Mutating a minibinder against a putative transcription regulator

The target is a putative transcription regulator protein from Maricaulaceae, or possibly one domain of it.

Target sequence: MSASAPNTPDLATLDDQLCFAIYSANTAINRMYRPYLSKLGLTYPQYIALLALWETDDVTVGALGKRLYLDTNTLTPLLKRLEGMGHLTRTRDPRDERVVRIRLTDQGRALKAQATDALACVHAMASEGDVDLKPWIEALNHLREQALKKAQCADK

Starting minibinder: SSKEIKKQIKAAAREFLEAFKKGASVKELRALLRNLRDLVKKYAATGGKPFGALFLLQRFTFLLQIASDADDYDDEEFDEEEEELEEAAAQ

Predicted starting complex, target first:
């Protein structure tokens, strides 16, 4: 007679389901954006960085990295490519040479309207079926904050 | 051997990150990512729960895209392999 092993809590099973849902949703969204971003000459990370800069221009690399949840080793090559494309400039802060500031060029600012036009089809999907995205955004933001708190505790 | 494959996944992940930091080519990074995907498939096949490894693959796919120009990235190869991983993880 085999006794049932103690089962993991339903929370562990739900955690696995949540992790897969986030993974698969991110994969599908990236795949959906890709043909439209390619016509703009952008990869998805480049688009995400520009999206942040279109909202708030003239920031430090450090501030941008915090906003995008990317470390400097990851963000620097991304920004160098965007600079090489002519969308932004990277300059040393005259007050502190250790600080690099990021500013959009006229070309980078103008790209916002082009991206909006090119991605109109993708963004129209959000209105199909009368889906309200605000609760999803709030829930995902909350999940991110909880995960970051747990990562800080695990590092102890 | 599930434990051994998990060790191999950690080692492959370090190898990818080191290569990325050193500015390795897209071809090199793609090959390392493919190897990591194969290991995650093996891990799932042994009954391992690959969900942490799936997030690692997404992170490294993101890093590959950082290393790539828009025209360098070929998604067809990855789309089929990701469907296989999604099916394995859903089991």
């Amino acid at each position: 007679m085999s006794a049932s092993a103690p089962n993991t809590p339903d929370l562990a099973t739900l955690d696995d389901q949540l992790c897969f849902a986030i993974y698969s949703a991110n994969t599908a969204i990236n795949r959906m954006y890709r043909p439209y971003l390619s016509k703009l000459g952008l990869t998805y990370p480049q688009y995400i960085a520009l999206l942040a800069l279109w909202e708030t221009d003239d920031v430090t690399v450090g501030a941008l990295g915090k906003r995008l949840y990317l470390d400097t080793n990851t963000l620097t090559p991304l920004l160098k490519r965007l600079e090489g494309m002519g969308h932004l400039t990277r300059t040393r802060d005259p007050r502190d040479e250790r600080v690099v500031r990021i500013r959009l060029t006229d070309q980078g600012r103008a790209l916002k309207a082009q991206a909006t036009d090119a991605l109109a089809c993708v963004h129209a999907m959000a209105s199909e079926g009368d889906v309200d995205l605000k609760p999803w955004i709030e829930a995902l933001n909350h999940l991110r904050e909880q995960a970051l708190k747990k990562a800080q505790c695990a590092d102890k | 051997s599930s434990k051994e494959i998990k060790k191999q996944i950690k080692a492959a992940a370090r190898e990818f990150l080191e290569a990325f930091k050193k500015g390795a080519s897209v071809k090199e990074l793609r090959a390392l990512l493919r190897n990591l995907r194969d290991l995650v498939k093996k891990y799932a096949a042994t009954g391992g729960k690959p969900f942490g490894a799936l997030f690692l693959l997404q992170r490294f796919t993101f890093l590959l895209q950082i290393a790539s120009d828009a025209d360098d990235y070929d998604d067809e190869e990855f789309d089929e392999e990701e469907e296989e991983l999604e099916e394995a993880a859903a089991q």

All structures and changes in binding described here were computed, not measured.

The first round made two mutations in the binder's fourth helix, E83D and E86I. E83 had formed a salt bridge with target R31, and E86 had rested against target F20 and Y23. The variant was predicted to bind better and became the working design. D83 kept the salt bridge, I86 lay against the same rings, and binder E82 also paired with R31. Isoleucine probably suited an aromatic surface better than a charged glutamate did, although neither mutation was tested alone.

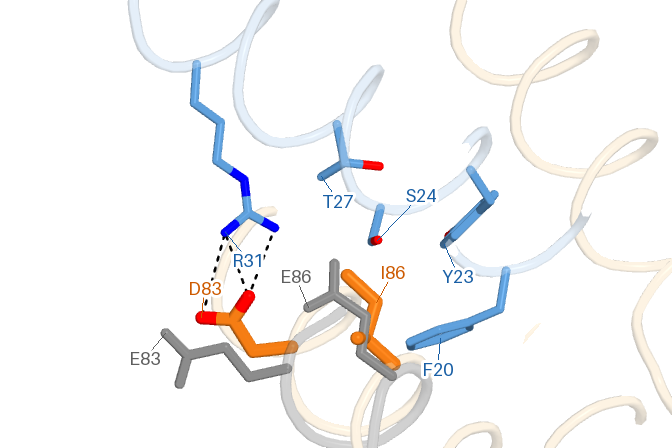
E86I and E83D are shown near target F20, Y23, T27 and R31, with old side chains in gray, new ones in orange and target residues in blue. Throughout, dashed lines are the polar contacts of just the one model drawn; only those that persist from model to model count as bonds in the text.

Next came L63M and L85N. L63, in the third helix, had packed against target T74, while L85, in the fourth, had only grazed target Y23. This variant ranked lower than the working design. M63 hardly reached T74, and N85 made no lasting contact. Either the more flexible methionine or the polar asparagine may have loosened the fit.

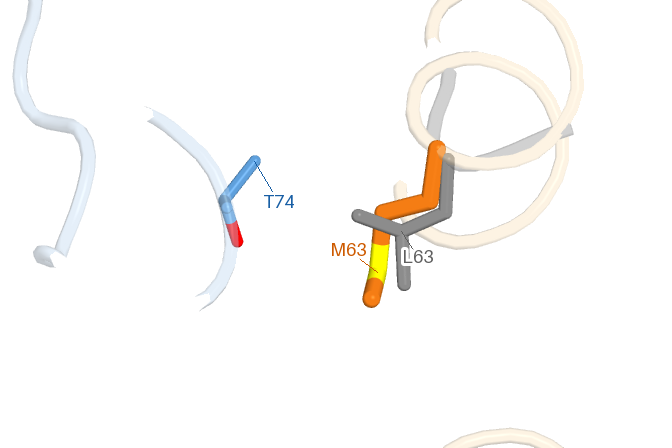
L63M is shown beside target T74.

Round three paired F62Y with E82L. F62, in the third helix, had sat against target P45 and L70, and E82, in the fourth, had bridged to target R31. The result was much less likely to bind, by the model, and could not be placed reliably on the target. A hydroxyl in a nonpolar site and the loss of an acid were both plausible causes, but there were no trustworthy contacts to check.

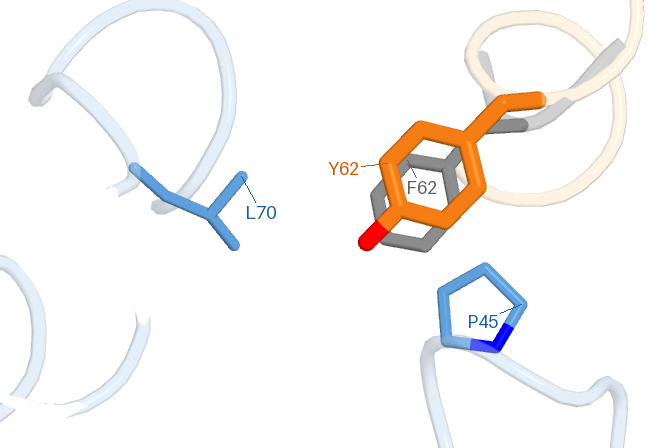
F62Y is shown with target P45 and L70.

L54F enlarged a third-helix residue that had leaned on target Y23. Predicted binding was essentially unchanged, and L54 stayed. The new ring reached target C19 and F20 as well, but binder K49 lost its salt bridge to target D16, and binder Q58 lost hydrogen bonds to target N26 and T27. The gains and losses may have cancelled.

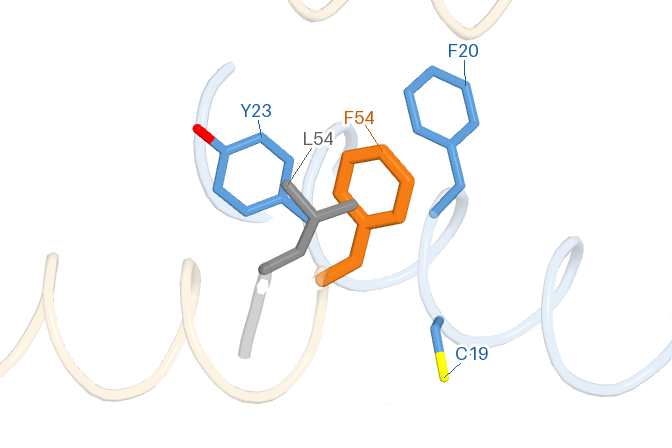
L54F is shown among target C19, F20 and Y23.

Round five combined Q58V and A90W. From the third helix, Q58 had packed against target Y23 and N26 and hydrogen-bonded in that region, whereas A90, near the binder's C-terminus, had no consistent partner. The pair was predicted to destabilize the complex. V58 retained the packing but had no side-chain amide for hydrogen bonding, and W90 reached target F20. The lost polar contacts might have mattered, though round four had shed some of them without a net cost.

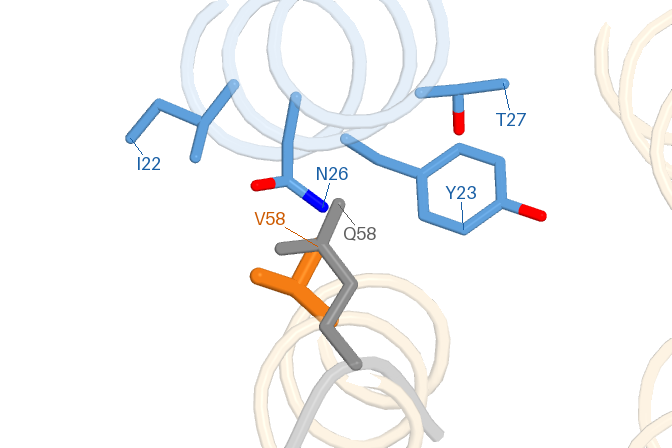
Q58V is shown near target I22, Y23, N26 and T27.

F62I and A70Q followed. F62 had covered target P45 and L70, and binder A70, in the loop after the third helix, had touched target G41. The variant was expected to be a much weaker binder. Q70 still met G41, but I62 only brushed P45 and no longer reached target L70. The missing ring was a likely cause, though the glutamine could have contributed.

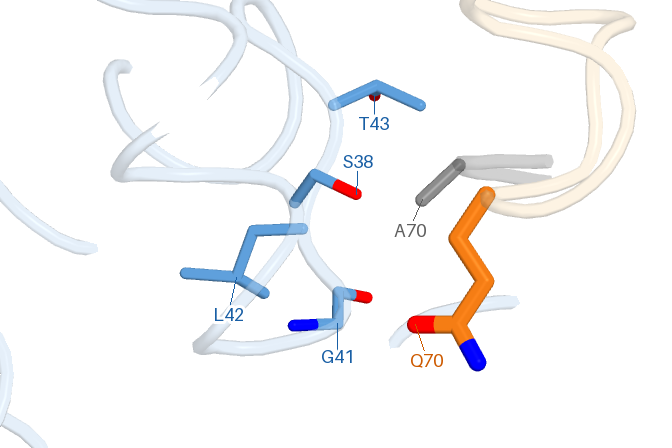
A70Q is shown near target S38, G41, L42 and T43.

In round seven, F62V alone replaced the ring that lay against target P45 and L70. It was predicted to bind worse. V62 made only a glancing contact with P45, and nothing else changed appreciably. This isolated position 62, suggesting that a short, branched side chain could not span the nonpolar surface that phenylalanine covered.

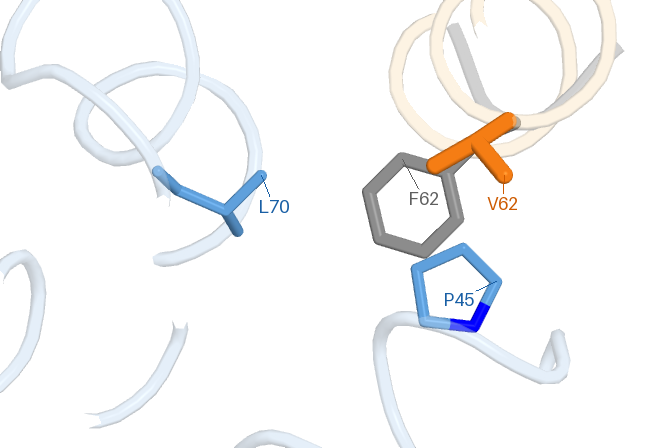
F62V is shown with target P45 and L70.

The next mutations were I66F and D79L. I66, late in the third helix, had nestled against target P45, P77 and L78, and D79, in the fourth, had formed salt bridges with target R31 and R34. This design ranked far lower. F66 left P77 and reached target Q46, A49 and L82, while binder F62 lost target L70. L79 touched R34 but could not pair with its charge. The bulkier ring may have displaced the helix, and removing an acid beside the arginines probably hurt too.

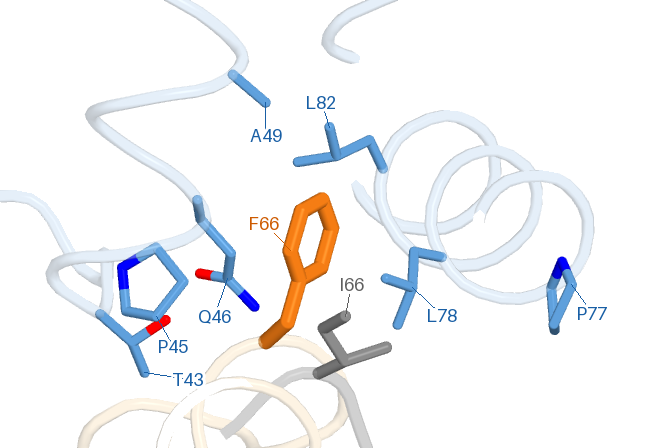
I66F is shown among target P45, Q46, A49, P77, L78 and L82.

Round nine tested F51G at the start of the third helix, where the phenylalanine had lain across target D16, C19 and F20. The variant was more likely to bind, by the model, and was carried forward. G51 made a backbone hydrogen bond to D16, binder L54 gained target F20, and binder L85 settled against target Y23. The K49 and Q58 bonds lost in round four disappeared here too. Removing the ring may have let neighboring side chains sit closer, but the contacts did not fully explain the gain.

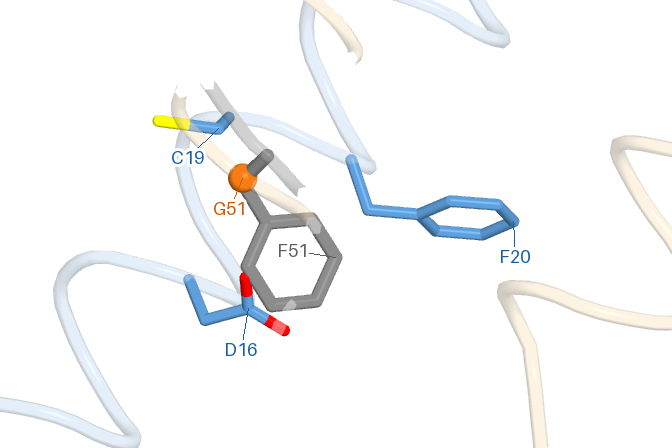
F51G is shown near target D16, C19 and F20.

D75E and A89D then altered opposite ends of the fourth helix. D75 had formed a salt bridge with target R34, and A89 had touched target F20. Together they were predicted to destabilize the complex greatly. E75 still lay against R34 but lost the salt bridge, D89 put a charge against F20, and binder I86 slipped off target Y23 and T27. The longer acid may have been poorly positioned, and an aromatic face was probably an unfavorable place for aspartate.

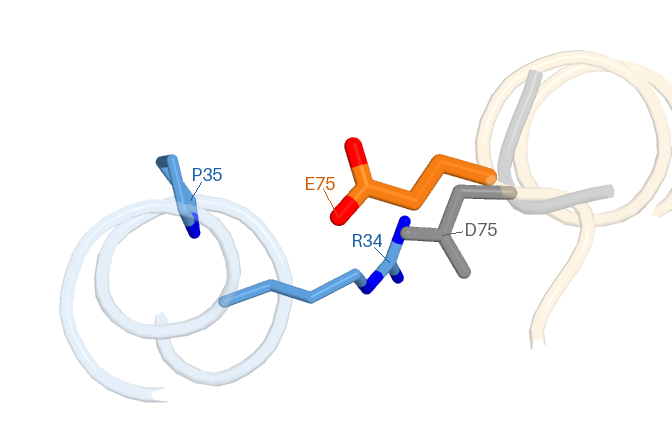
D75E is shown beside target R34 and P35.

Round eleven introduced I66L and L85P. I66 had contacted target P45, P77 and L78, and L85 had rested on target Y23. The variant was predicted to bind far worse, with no dependable arrangement of the complex. Proline lacks the backbone hydrogen that a helix needs, so P85 may have disrupted the fourth helix. The effect of leucine at 66 could not be separated from this.

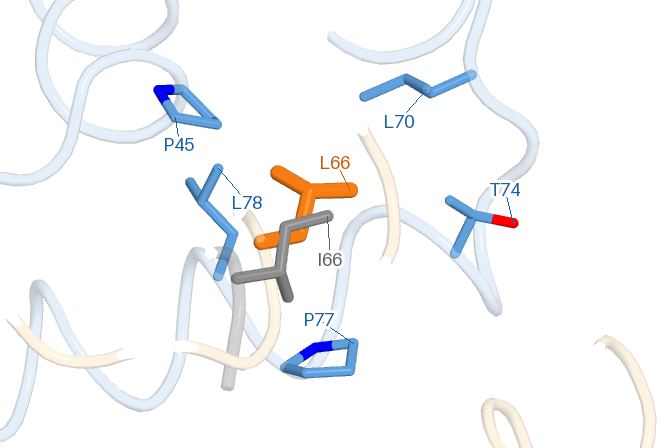
I66L is shown among target P45, L70, T74, P77 and L78.

E82Q and I86K came next, replacing the acid paired with target R31 and the isoleucine against target F20, Y23 and T27. This combination was expected to be a far weaker binder. Q82 touched T27 but made no salt bridge, and K86 retained only F20. As in round one, a charged residue at 86 fared worse than isoleucine, consistent with a preference for nonpolar packing, although both comparisons involved another mutation.

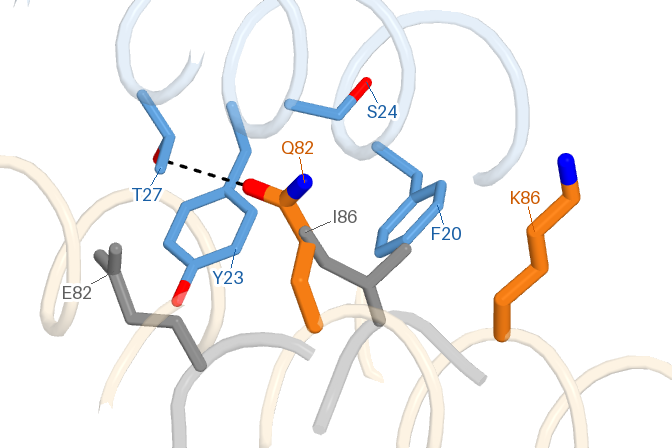
E82Q and I86K are shown near target F20, Y23 and T27, with the old binder laid onto the new pose.

Round thirteen joined F62I to E82W. By then F62 touched target I48 as well as P45 and L70, and binder E82 still paired with target R31. The design ranked far below the working design, and its position on the target was uncertain. This agreed with the earlier replacements of F62, though exchanging an acid for bulky tryptophan could also have been responsible.

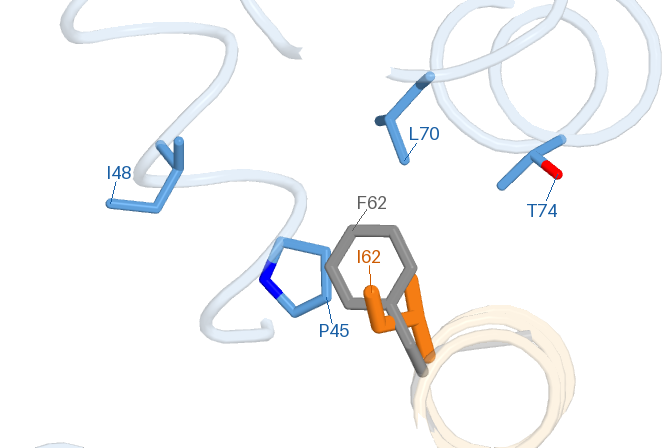
F62I is shown with target P45, I48, L70 and T74.

K21Y and A70P were then tried together. K21, in the first helix, had made no persistent contact, and A70 had touched target G41. The mutations were predicted to stabilize the complex, and both entered the working design. Y21 reached target N73, P70 lay against target S38, G41 and L42, and the binder's own F20 met target P77. Binder E82 lost its salt bridge to target R31, so that bond appeared dispensable. Proline may have stiffened the loop while tyrosine widened the interface, but their shares were unknown.

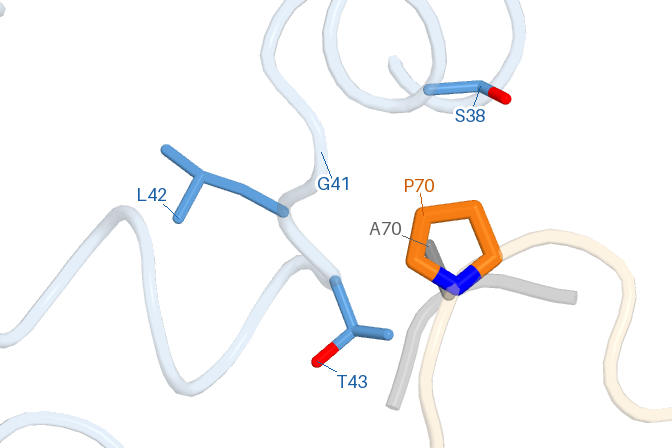
A70P is shown near target S38, G41, L42 and T43.

Round fifteen made Y21L and I66D. Y21 had packed against target N73, and I66 against target P45, P77 and L78. The variant was far less likely to bind, by the model, and yielded no reliable binding geometry. Burying a charge among prolines and leucine was the likeliest problem, though losing the tyrosine may have added to it.

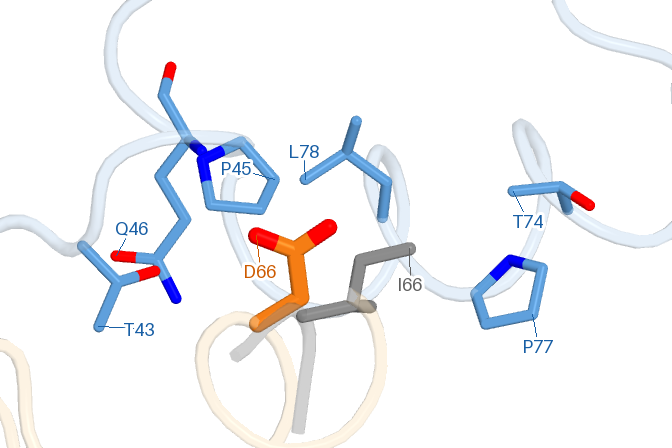
I66D is shown near target P45, Q46, P77 and L78, with the variant laid onto the earlier design's pose.

The best design overall came from round fourteen and carried K21Y, F51G, A70P, E83D and E86I. It ranked far higher than the starting design, and its interface was predicted with confidence.

Final sequence: SSKEIKKQIKAAAREFLEAFYKGASVKELRALLRNLRDLVKKYAATGGKPGGALFLLQRFTFLLQIASDPDDYDDEEFDEEEDELIEAAAQ

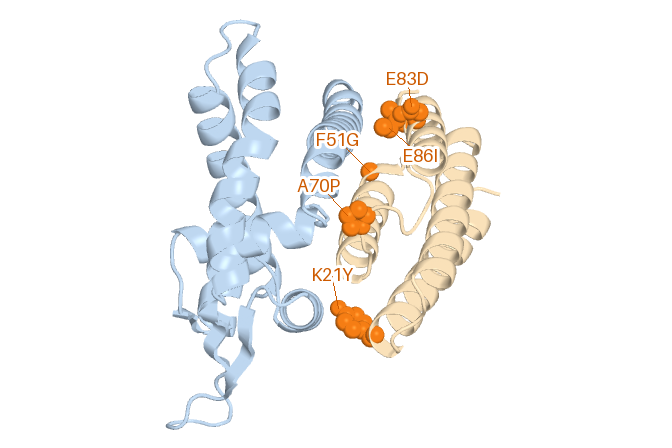
The whole final complex is shown with the target in pale blue, the binder in pale orange and the side chains that differ from the start as orange spheres.

The predictions favored nonpolar side chains of the right shape on two target patches. Around target P45, I48, L70, P77 and L78, these were the binder's F62 and I66, with L63 alongside on target T74. The evidence was clearest for F62, since I66 was never changed alone. On target C19, F20 and Y23, the favored design used binder L54, F55, L85, I86 and A89, with glycine preferred to phenylalanine at 51. Target R31 and R34 were best met by aspartates at binder positions 75, 79 and 83. Binder Q58 remained against target Y23 and N26, and Y21 and P70 together extended the edges of the interface.

The predictions argued against shrinking binder F62 and, less directly, against putting charges at 66, 86 or 89, removing the acid at 79, or placing proline within the fourth helix. Extra bulk was not enough in itself: a larger ring at 54 brought no predicted gain, while removing the ring at 51 did.